Q: The target is an acetyltransferase (GNAT) domain-containing protein from Actinoplanes.

Target sequence: MAGADWTPDLSLEVHVAFQLRIVTDPPADLIRLGAVHEGELVGYVDLHGHEPRRRELGYVIGDSHRWGRGYGGAAARAGLAYGFGVLGLTEIWAEALTGNTASVRILQGLGMTEIDHGAPGPYRRFTISVGS

Starting nanobody, numbered sequentially along the chain: QVQLVESGGGLVQAGDSLTLSCAASGRTDSIDTAGWFRQHPGKEREFVASIFVSNGSTYYADSVKGRFTISRDDVKNMVYLQMNSLKPEDTAVYYCAALVLSSTDETATFYRYWGQGTQVTVSS

The two are predicted to dock like this:
């Protein structure tokens, strides 16, 4: 579920777009964070999986009237920063439905690289590893 | 590129306080997140605390909440870890870490830099 589009010019500062707040009592393989913007909960960011250094990124922006305002990209960016900077992950991956151009643009704009080209199914898979 | 140098480690007794410092140099204006990890003997590095540069949000491992405080001084390019009520299980090498967001016109890339570490030993 991705409907937000955020221009991927990350040379411009958007560093205060989201605060991430841990959601209590998630399923055992899920870390779910509330995406908060200007004191308001606008969606969720998920990092899920069982691997110690690798998780899947998901994000959801709650109200459809917020779609197209850059919240999806901001949430995805905040999720990457949390996964790498707090959880110590070395790799994060994500999937987008093949026809979901907005989500694909967001993931590509965040430096994620498409993998598993030609695999059957309706999803495109992207990955990013922290450098150095 | 960012270089990080930790200082302030040492030997203390249980219940003591200690402040770790991390001096950042290089492209410090690109730092997105700064933080501290620690490594116990024979184990992998584990998260301790982080601070987001954009809004000052802080995050802590459950084992240190209420005892440790992370802070940042932008003018000095310093990140601090105030450690209160230290326990023997806090004994570890502490590493400063910086997550750098490097942007071009078209994409962004995250890089993680580490300091060389500073030893903290807490005797009972």
């Amino acid at each position: 579920m991705a409907g937000a589009d955020w221009t991927p010019d990350l040379s411009l500062e958007v560093h205060v777009a989201f605060q991430l707040r841990i959601v209590t009592d998630p399923p055992a393989d899920l870390i779910r964070l509330g995406a908060v913007h200007e004191g308001e909960l606008v969606g969720y960011v998920d990092l899920h999986g069982h691997e110690p250094r690798r998780r899947e990124l998901g994000y959801v922006i709650g109200d459809s009237h917020r779609w197209g305002r850059g919240y999806g990209g901001a949430a995805a960016r905040a999720g990457l920063a949390y996964g790498f900077g707090v959880l110590g992950l070395t790799e994060i991956w994500a999937e987008a439905l093949t026809g979901n151009t907005a989500s694909v643009r967001i993931l590509q704009g965040l430096g994620m690289t498409e993998i598993d080209h030609g695999a059957p199914g309706p999803y495109r898979r992207f990955t990013i590893s922290v450098g150095s | 590129q960012v270089q990080l140098v930790e200082s302030g480690g040492g030997l203390v007794q249980a219940g003591d306080s200690l402040t770790l410092s991390c001096a950042a140099s290089g492209r410090t204006d690109s730092i997105d997140t700064a933080g501290w990890f620690r490594q116990h003997p024979g184990k992998e590095r584990e998260f301790v605390a982080s601070i987001f540069v954009s809004n000052g949000s802080t995050y802590y491992a459950d084992s240190v909440k209420g005892r440790f405080t992370i802070s940042r001084d932008d003018v000095k390019n310093m990140v601090y870890l105030q450690m209160n009520s230290l326990k023997p299980e806090d004994t570890a090498v502490y590493y400063c870490a910086a997550l750098v967001l490097s942007s071009t016109d078209e994409t962004a890339t995250f890089y993680r830099y580490w300091g060389q570490g500073t030893q903290v030993t807490v005797s009972s």

A: All structures and outcomes here come from a structural model, so they are plausible predictions that have not been measured.

Q: What happens when the nanobody's Arg112, in CDR3, changes to Asn?

A: The mutant comes out behind in the prediction. Arg112 hydrogen-bonds to the backbone of the target's Phe84, Leu89 and Gly131 and lies against Gly88 and Val130. Asn is probably too short to bridge these sites, and the model finds no reliable binding arrangement. The starting design remains the current lead.

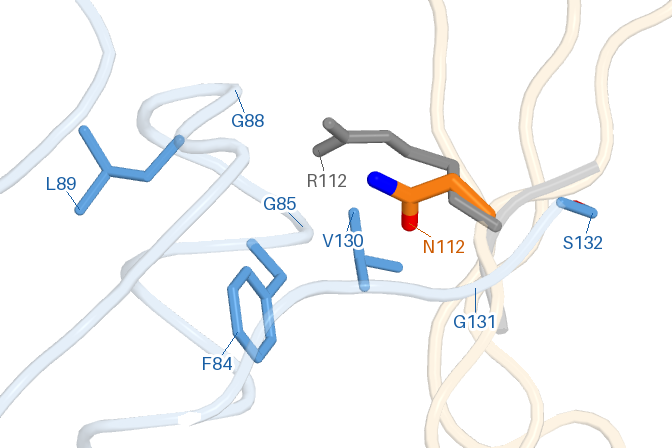
Arg112 to Asn is overlaid on the earlier pose near Phe84, Leu89 and Gly131, with the old side chain gray, the new one orange and target residues blue. Dashes in these pictures mark polar contacts in a single prediction; the text counts only contacts that most of the models share.

Q: And Phe52 to Met, in CDR2?

A: This is predicted to impair binding. Phe52 rests on Ala81 and Tyr82 in a target helix. Flexible Met may be a poor substitute for a flat ring, though the mutant's placement is too uncertain to tell.

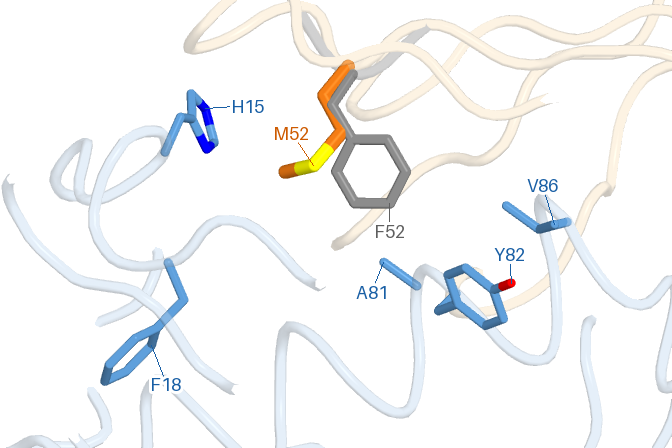
Phe52 to Met is overlaid on the earlier pose beside the target's Ala81 and Tyr82.

Q: What about Ser57 to Tyr, in the same loop?

A: It is computed to be unfavorable. Ser57 only grazes the target's Gln19. A large ring may crowd that edge, but there is no dependable pose to confirm it.

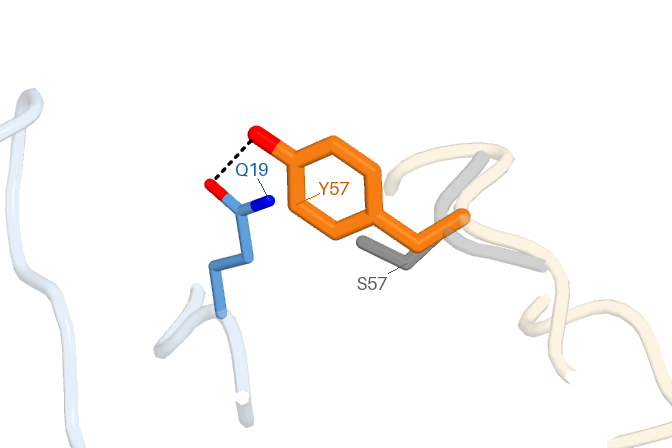
Ser57 to Tyr is shown with the target's Gln19.

Q: How do Tyr59 to Asn in CDR2 and Tyr111 to Phe in CDR3 fare together?

A: The pair comes out behind in the prediction. Tyr59 hydrogen-bonds to the backbone of the target's Leu20 and covers Leu20, Tyr82 and Val86, while Tyr111 touches Gly131. Asn would offer much less nonpolar surface, but with both changes present and the pose unresolved, neither can be blamed alone.

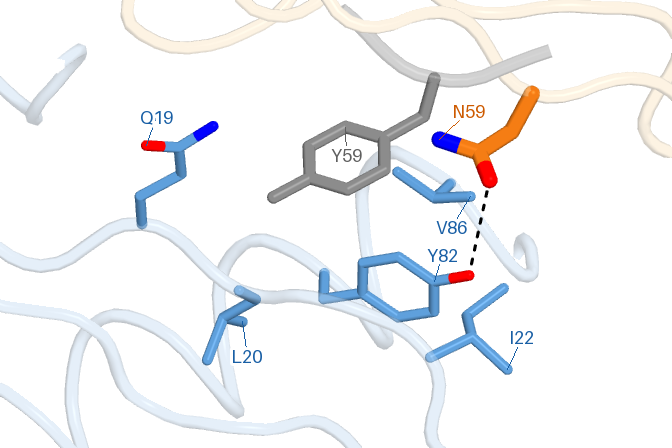
Tyr59 to Asn is shown near the target's Leu20, Tyr82 and Val86.

Q: What does Tyr111 to Ser do?

A: It is predicted to improve binding greatly, and this mutant becomes the current lead. The ring's contact with the target's Gly131 is gone, and Ser merely brushes Val130. Elsewhere, the binder's Ala108 gains contact with Leu110, Phe110 reaches Ile128, and Asn55 bonds to the backbone of Ala17. Phe110 loses its backbone bond to Gly131, and Arg112 its packing against Gly88. Removing the bulky ring may let CDR3 settle better.

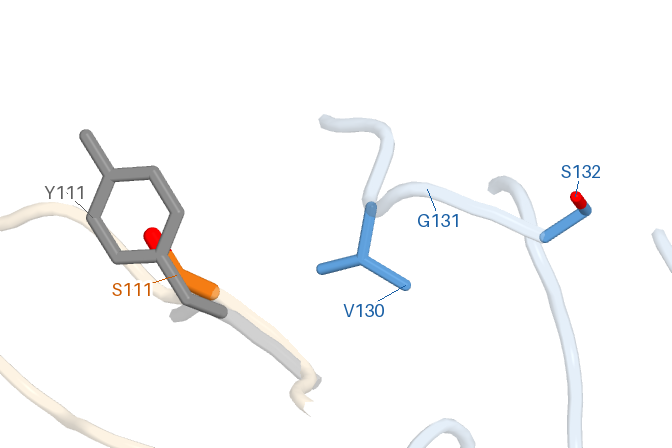
Tyr111 to Ser is shown beside the target's Val130, Gly131 and Ser132.

Q: Suppose Leu101 changes to Pro and Arg112 to Lys, both in CDR3?

A: That mutant falls far behind in the prediction. Leu101 lies against the target's Arg77, and Arg112 holds the backbone of Phe84, Leu89 and Gly131. Pro could distort the loop, and Lys keeps the charge without Arg's broad hydrogen-bonding tip. No trustworthy pose emerges, and the two effects cannot be separated.

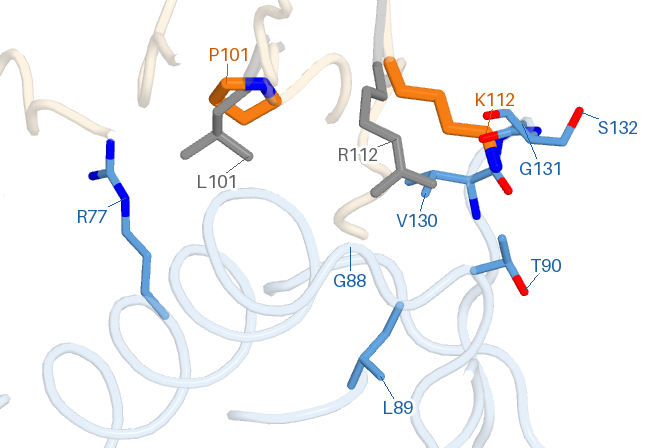
Leu101 to Pro and Arg112 to Lys are overlaid on the earlier pose near the target's Arg77, Leu89 and Gly131.

Q: And Arg112 to Val?

A: This is computed to be strongly unfavorable, and the complex is left poorly defined. Val's short, nonpolar side chain cannot donate hydrogen bonds to the target backbone that Arg engages, which probably explains the loss.

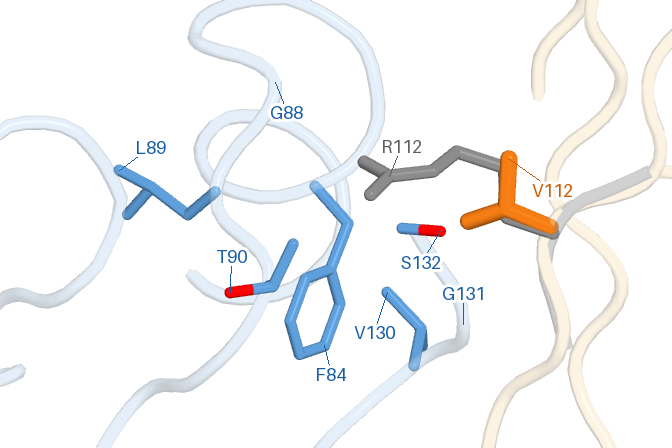
Arg112 to Val is overlaid on the earlier pose near the target's Phe84, Leu89 and Gly131.

Q: In CDR2, what comes of Asn55 to Ile?

A: Predicted binding is about unchanged, so the current lead stays. Asn's hydrogen bonds to the backbone of the target's Ala17 and Phe18 give way to packing against Ala17 and Gln19, and the binder's Phe110 loses contact with Ile128. This edge seems to accept polar or nonpolar side chains.

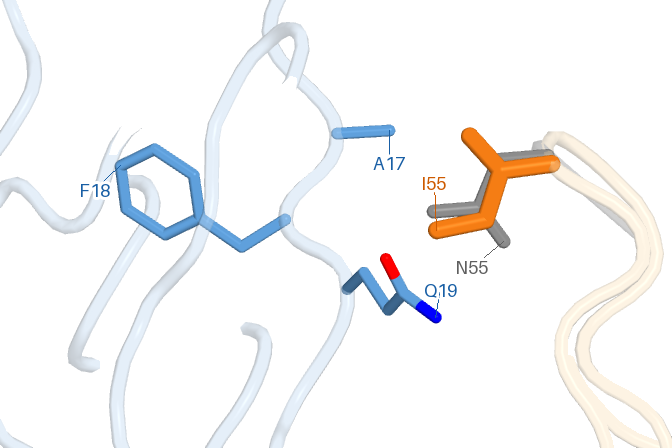
Asn55 to Ile is shown with the target's Ala17, Phe18 and Gln19.

Q: What about Asp32 to Gln, in CDR1, together with Asn55 to Ser?

A: The mutant comes out ahead in the prediction and is now the current lead. Asp32's salt bridge with the target's Arg77 dwindles to a faint touch from Gln, and Ser55 keeps no lasting contact in place of Asn's backbone bonds. The binder's Ala108 also loses a backbone bond to Gly111. These losses do not explain the gain, and neither change can be credited alone.

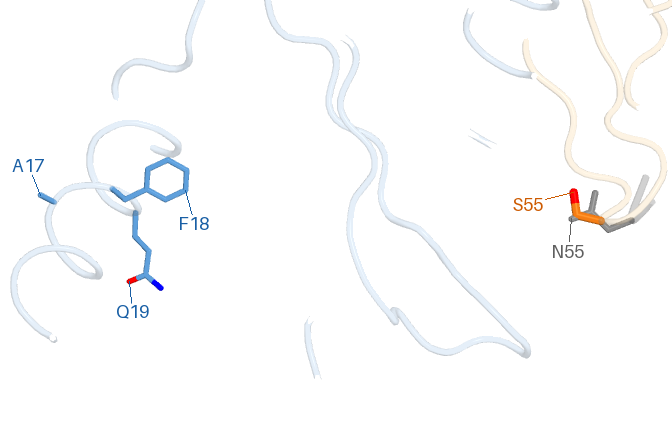
Asn55 to Ser is shown with the target's Ala17, Phe18 and Gln19.

Q: How do Thr33 to Leu in CDR1 and Tyr59 to His in CDR2 do as a pair?

A: They are predicted to impair binding severely. Thr33 only skims the target's Ala81 and Gly85, whereas Leu sits against Gly85, and the binder's Phe110 picks up Ala81. His59 keeps Tyr's contact with Tyr82 but loses Val86. The smaller, more polar ring may cover this patch poorly, or Leu may crowd the helix.

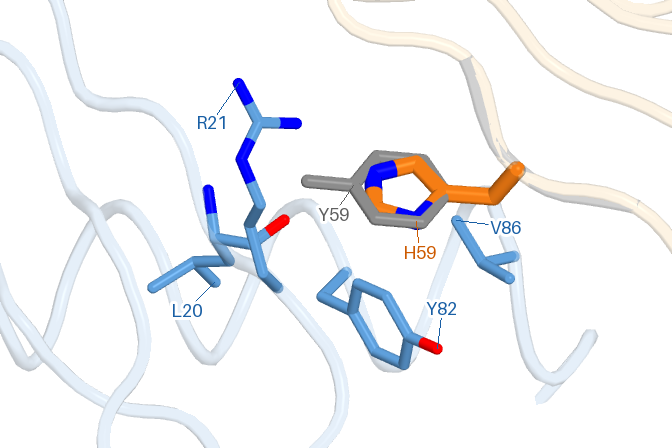
Tyr59 to His is shown near the target's Tyr82 and Val86, with the old binder overlaid on the new pose.

Q: What if Phe52 changes to Tyr?

A: The change is computed to be highly unfavorable. Phe covers the target's Ala81, Tyr82 and Val86. Tyr adds contact with Leu20 and a hydrogen bond to Tyr82's backbone but gives up Val86, and the binder's Trp114 comes away from Ser132. Accommodating the hydroxyl may pull the ring off its nonpolar seat.

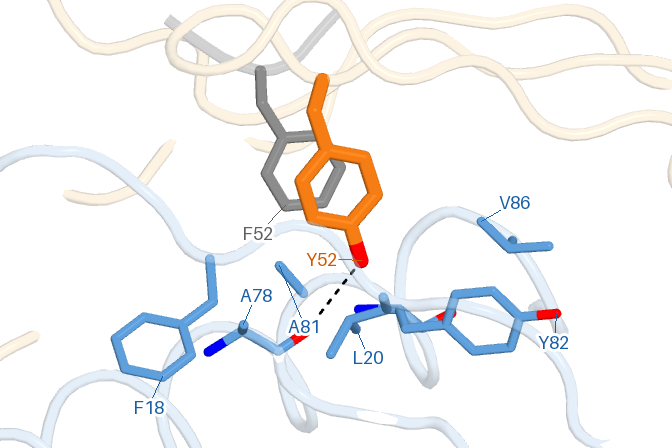
Phe52 to Tyr is shown among the target's Leu20, Ala81, Tyr82 and Val86.

Q: And Phe110 to Trp, in CDR3?

A: Binding is predicted to improve, making this the current lead. Phe contacts the target's Leu80, Phe84 and Ile128. Trp keeps those, extends to Arg77 and Ala81, and hydrogen-bonds to the backbone of the target's Leu110. Its larger ring system, which carries an NH donor, appears to fill this hydrophobic site more completely.

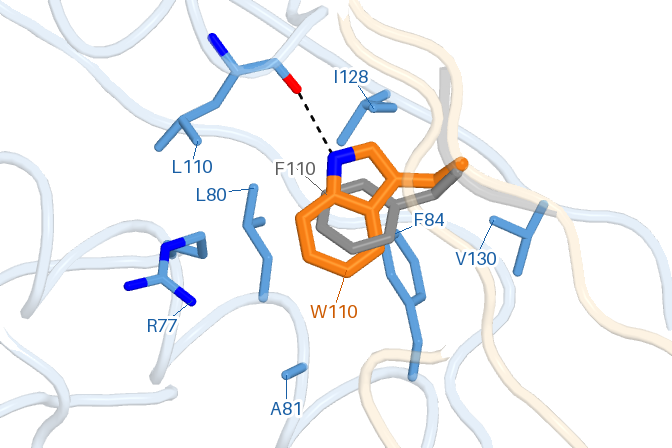
Phe110 to Trp is shown near the target's Leu80, Phe84, Leu110 and Ile128, with the old binder overlaid on the new pose.

Q: What does Ala108 to Thr do, in the same loop?

A: It comes out level in the prediction and is not kept. Thr retains Ala's contact with the target's Leu110, touches Gly111 and hydrogen-bonds to the backbone of Gly109. The new bond may simply replace one with water.

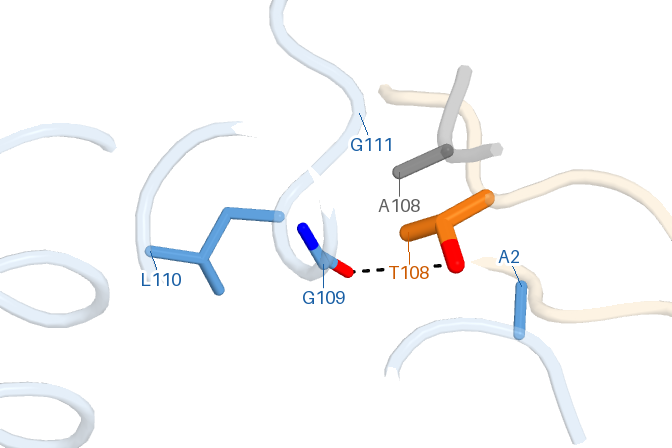
Ala108 to Thr is shown beside the target's Gly109, Leu110 and Gly111.

Q: How about Arg112 to Met?

A: The prediction puts it far behind. Met is long but cannot reproduce Arg's bonds to the backbone of the target's Phe84, Leu89 and Gly131, and the model cannot place the mutant with confidence. Length alone appears insufficient here.

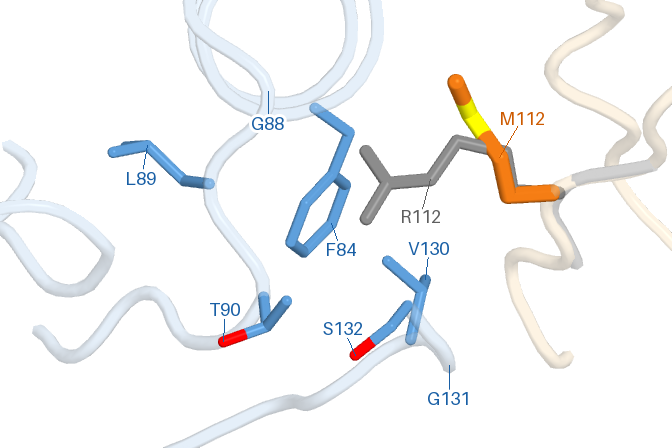
Arg112 to Met is overlaid on the earlier pose near the target's Phe84, Leu89 and Gly131.

Q: What does Phe52 to Tyr do now that the binder carries Trp110?

A: It is again predicted to impair binding, though less severely. Tyr keeps the target's Ala81 and bonds to Tyr82's backbone, but Phe's packing on Tyr82 and Val86 is lost and the binder shifts position. The hydrogen bond apparently fails to repay that lost packing.

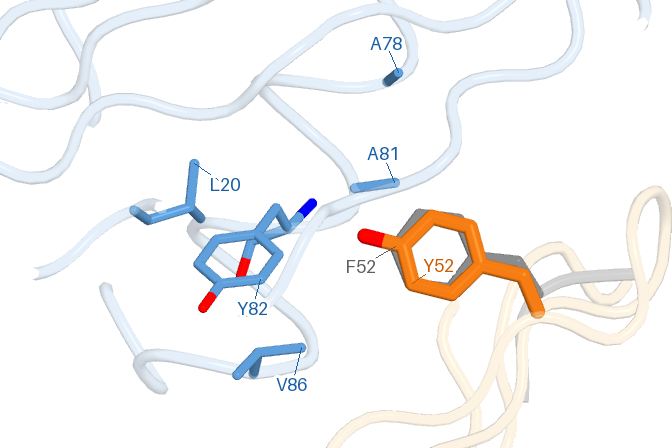
Phe52 to Tyr is shown near the target's Ala81, Tyr82 and Val86.

Q: And changing Ser55 back to Asn?

A: The computed effect is neutral, so Ser stays. In the current lead, Ser55 touches the target's Gln19. Asn instead rests on Ala17 and restores the backbone bonds to Ala17 and Phe18. This hints that the earlier paired gain owed more to Gln32, although the background now differs.

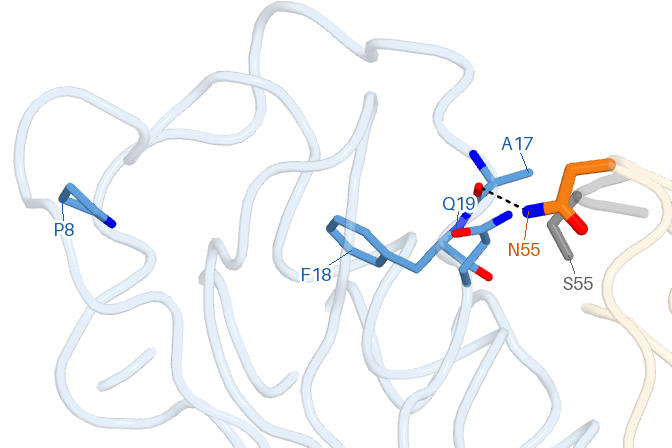
Ser55 to Asn is shown with the target's Ala17, Phe18 and Gln19.

Q: What about Ile51 to Leu, also in CDR2?

A: The mutant ties with the current lead in the prediction and is not carried forward. Neither side chain makes sustained contact with the target, and the two are similar in size and chemistry.

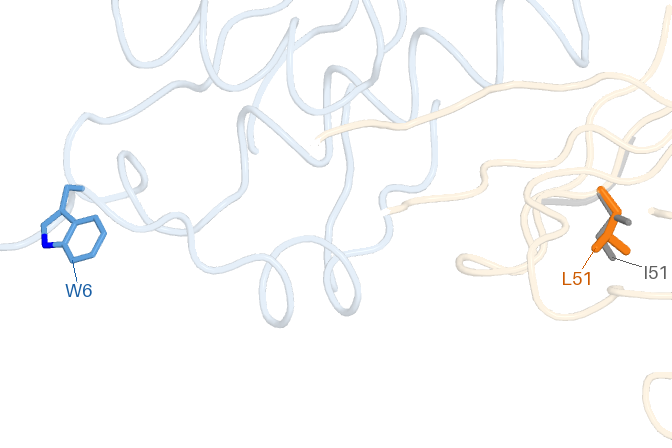
Ile51 to Leu is shown with the target's Trp6.

Q: What happens with Trp110 to Ser?

A: This is computed to be unfavorable. Ser keeps only the target's Ile128, losing Arg77, Leu80, Ala81, Phe84 and the bond to Leu110. The binder repositions: its Leu101 moves from Arg77 to Leu80 and Ala81, Thr33 meets Ala81, and Ala108 leaves Leu110. These neighbors seem unable to replace the large ring.

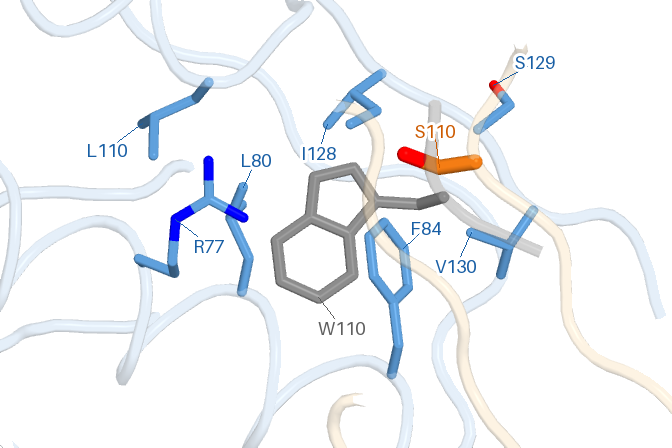
Trp110 to Ser is shown near the target's Leu80, Phe84, Leu110 and Ile128.

Q: Which design is best overall?

A: The one carrying Asp32 to Gln, Asn55 to Ser, Phe110 to Trp and Tyr111 to Ser. It comes out far ahead of the start in the prediction, with a confidently modelled interface.

Final sequence: QVQLVESGGGLVQAGDSLTLSCAASGRTDSIQTAGWFRQHPGKEREFVASIFVSSGSTYYADSVKGRFTISRDDVKNMVYLQMNSLKPEDTAVYYCAALVLSSTDETATWSRYWGQGTQVTVSS

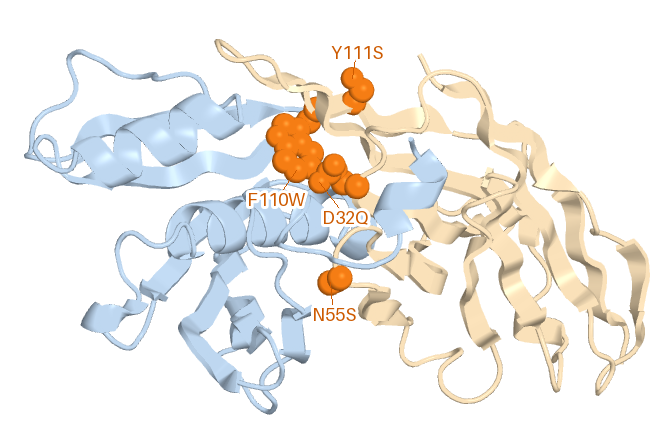
The final complex is shown with the target pale blue, the binder pale orange and the side chains that differ from the start as orange spheres.

Q: What does this target want from a binder?

A: The predictions favor nonpolar coverage of the target's helix from Arg77 to Val86, together with hydrogen bonds to nearby backbone. On the binder, that means Trp110 against Leu80, Phe84 and Ile128, Phe52 over Ala81, Tyr82 and Val86, and Arg112 bonding to Phe84, Leu89 and Gly131. Small Ser is preferred to Tyr at 111. Tyr59 looks worth keeping, though it is only changed in pairs. Leu99, Leu101 and the framework's Phe37, Phe47 and Trp114 complete the modelled surface.

Binder positions 51, 55 and 108 tolerate the changes tried, and the salt bridge from Asp32 appears dispensable. The predictions argue against replacing Arg112, putting Met or Tyr at 52, placing a bulky ring at 57, or shrinking 110 to Ser. They also give no reason to trade nonpolar packing on the helix for an extra hydrogen bond.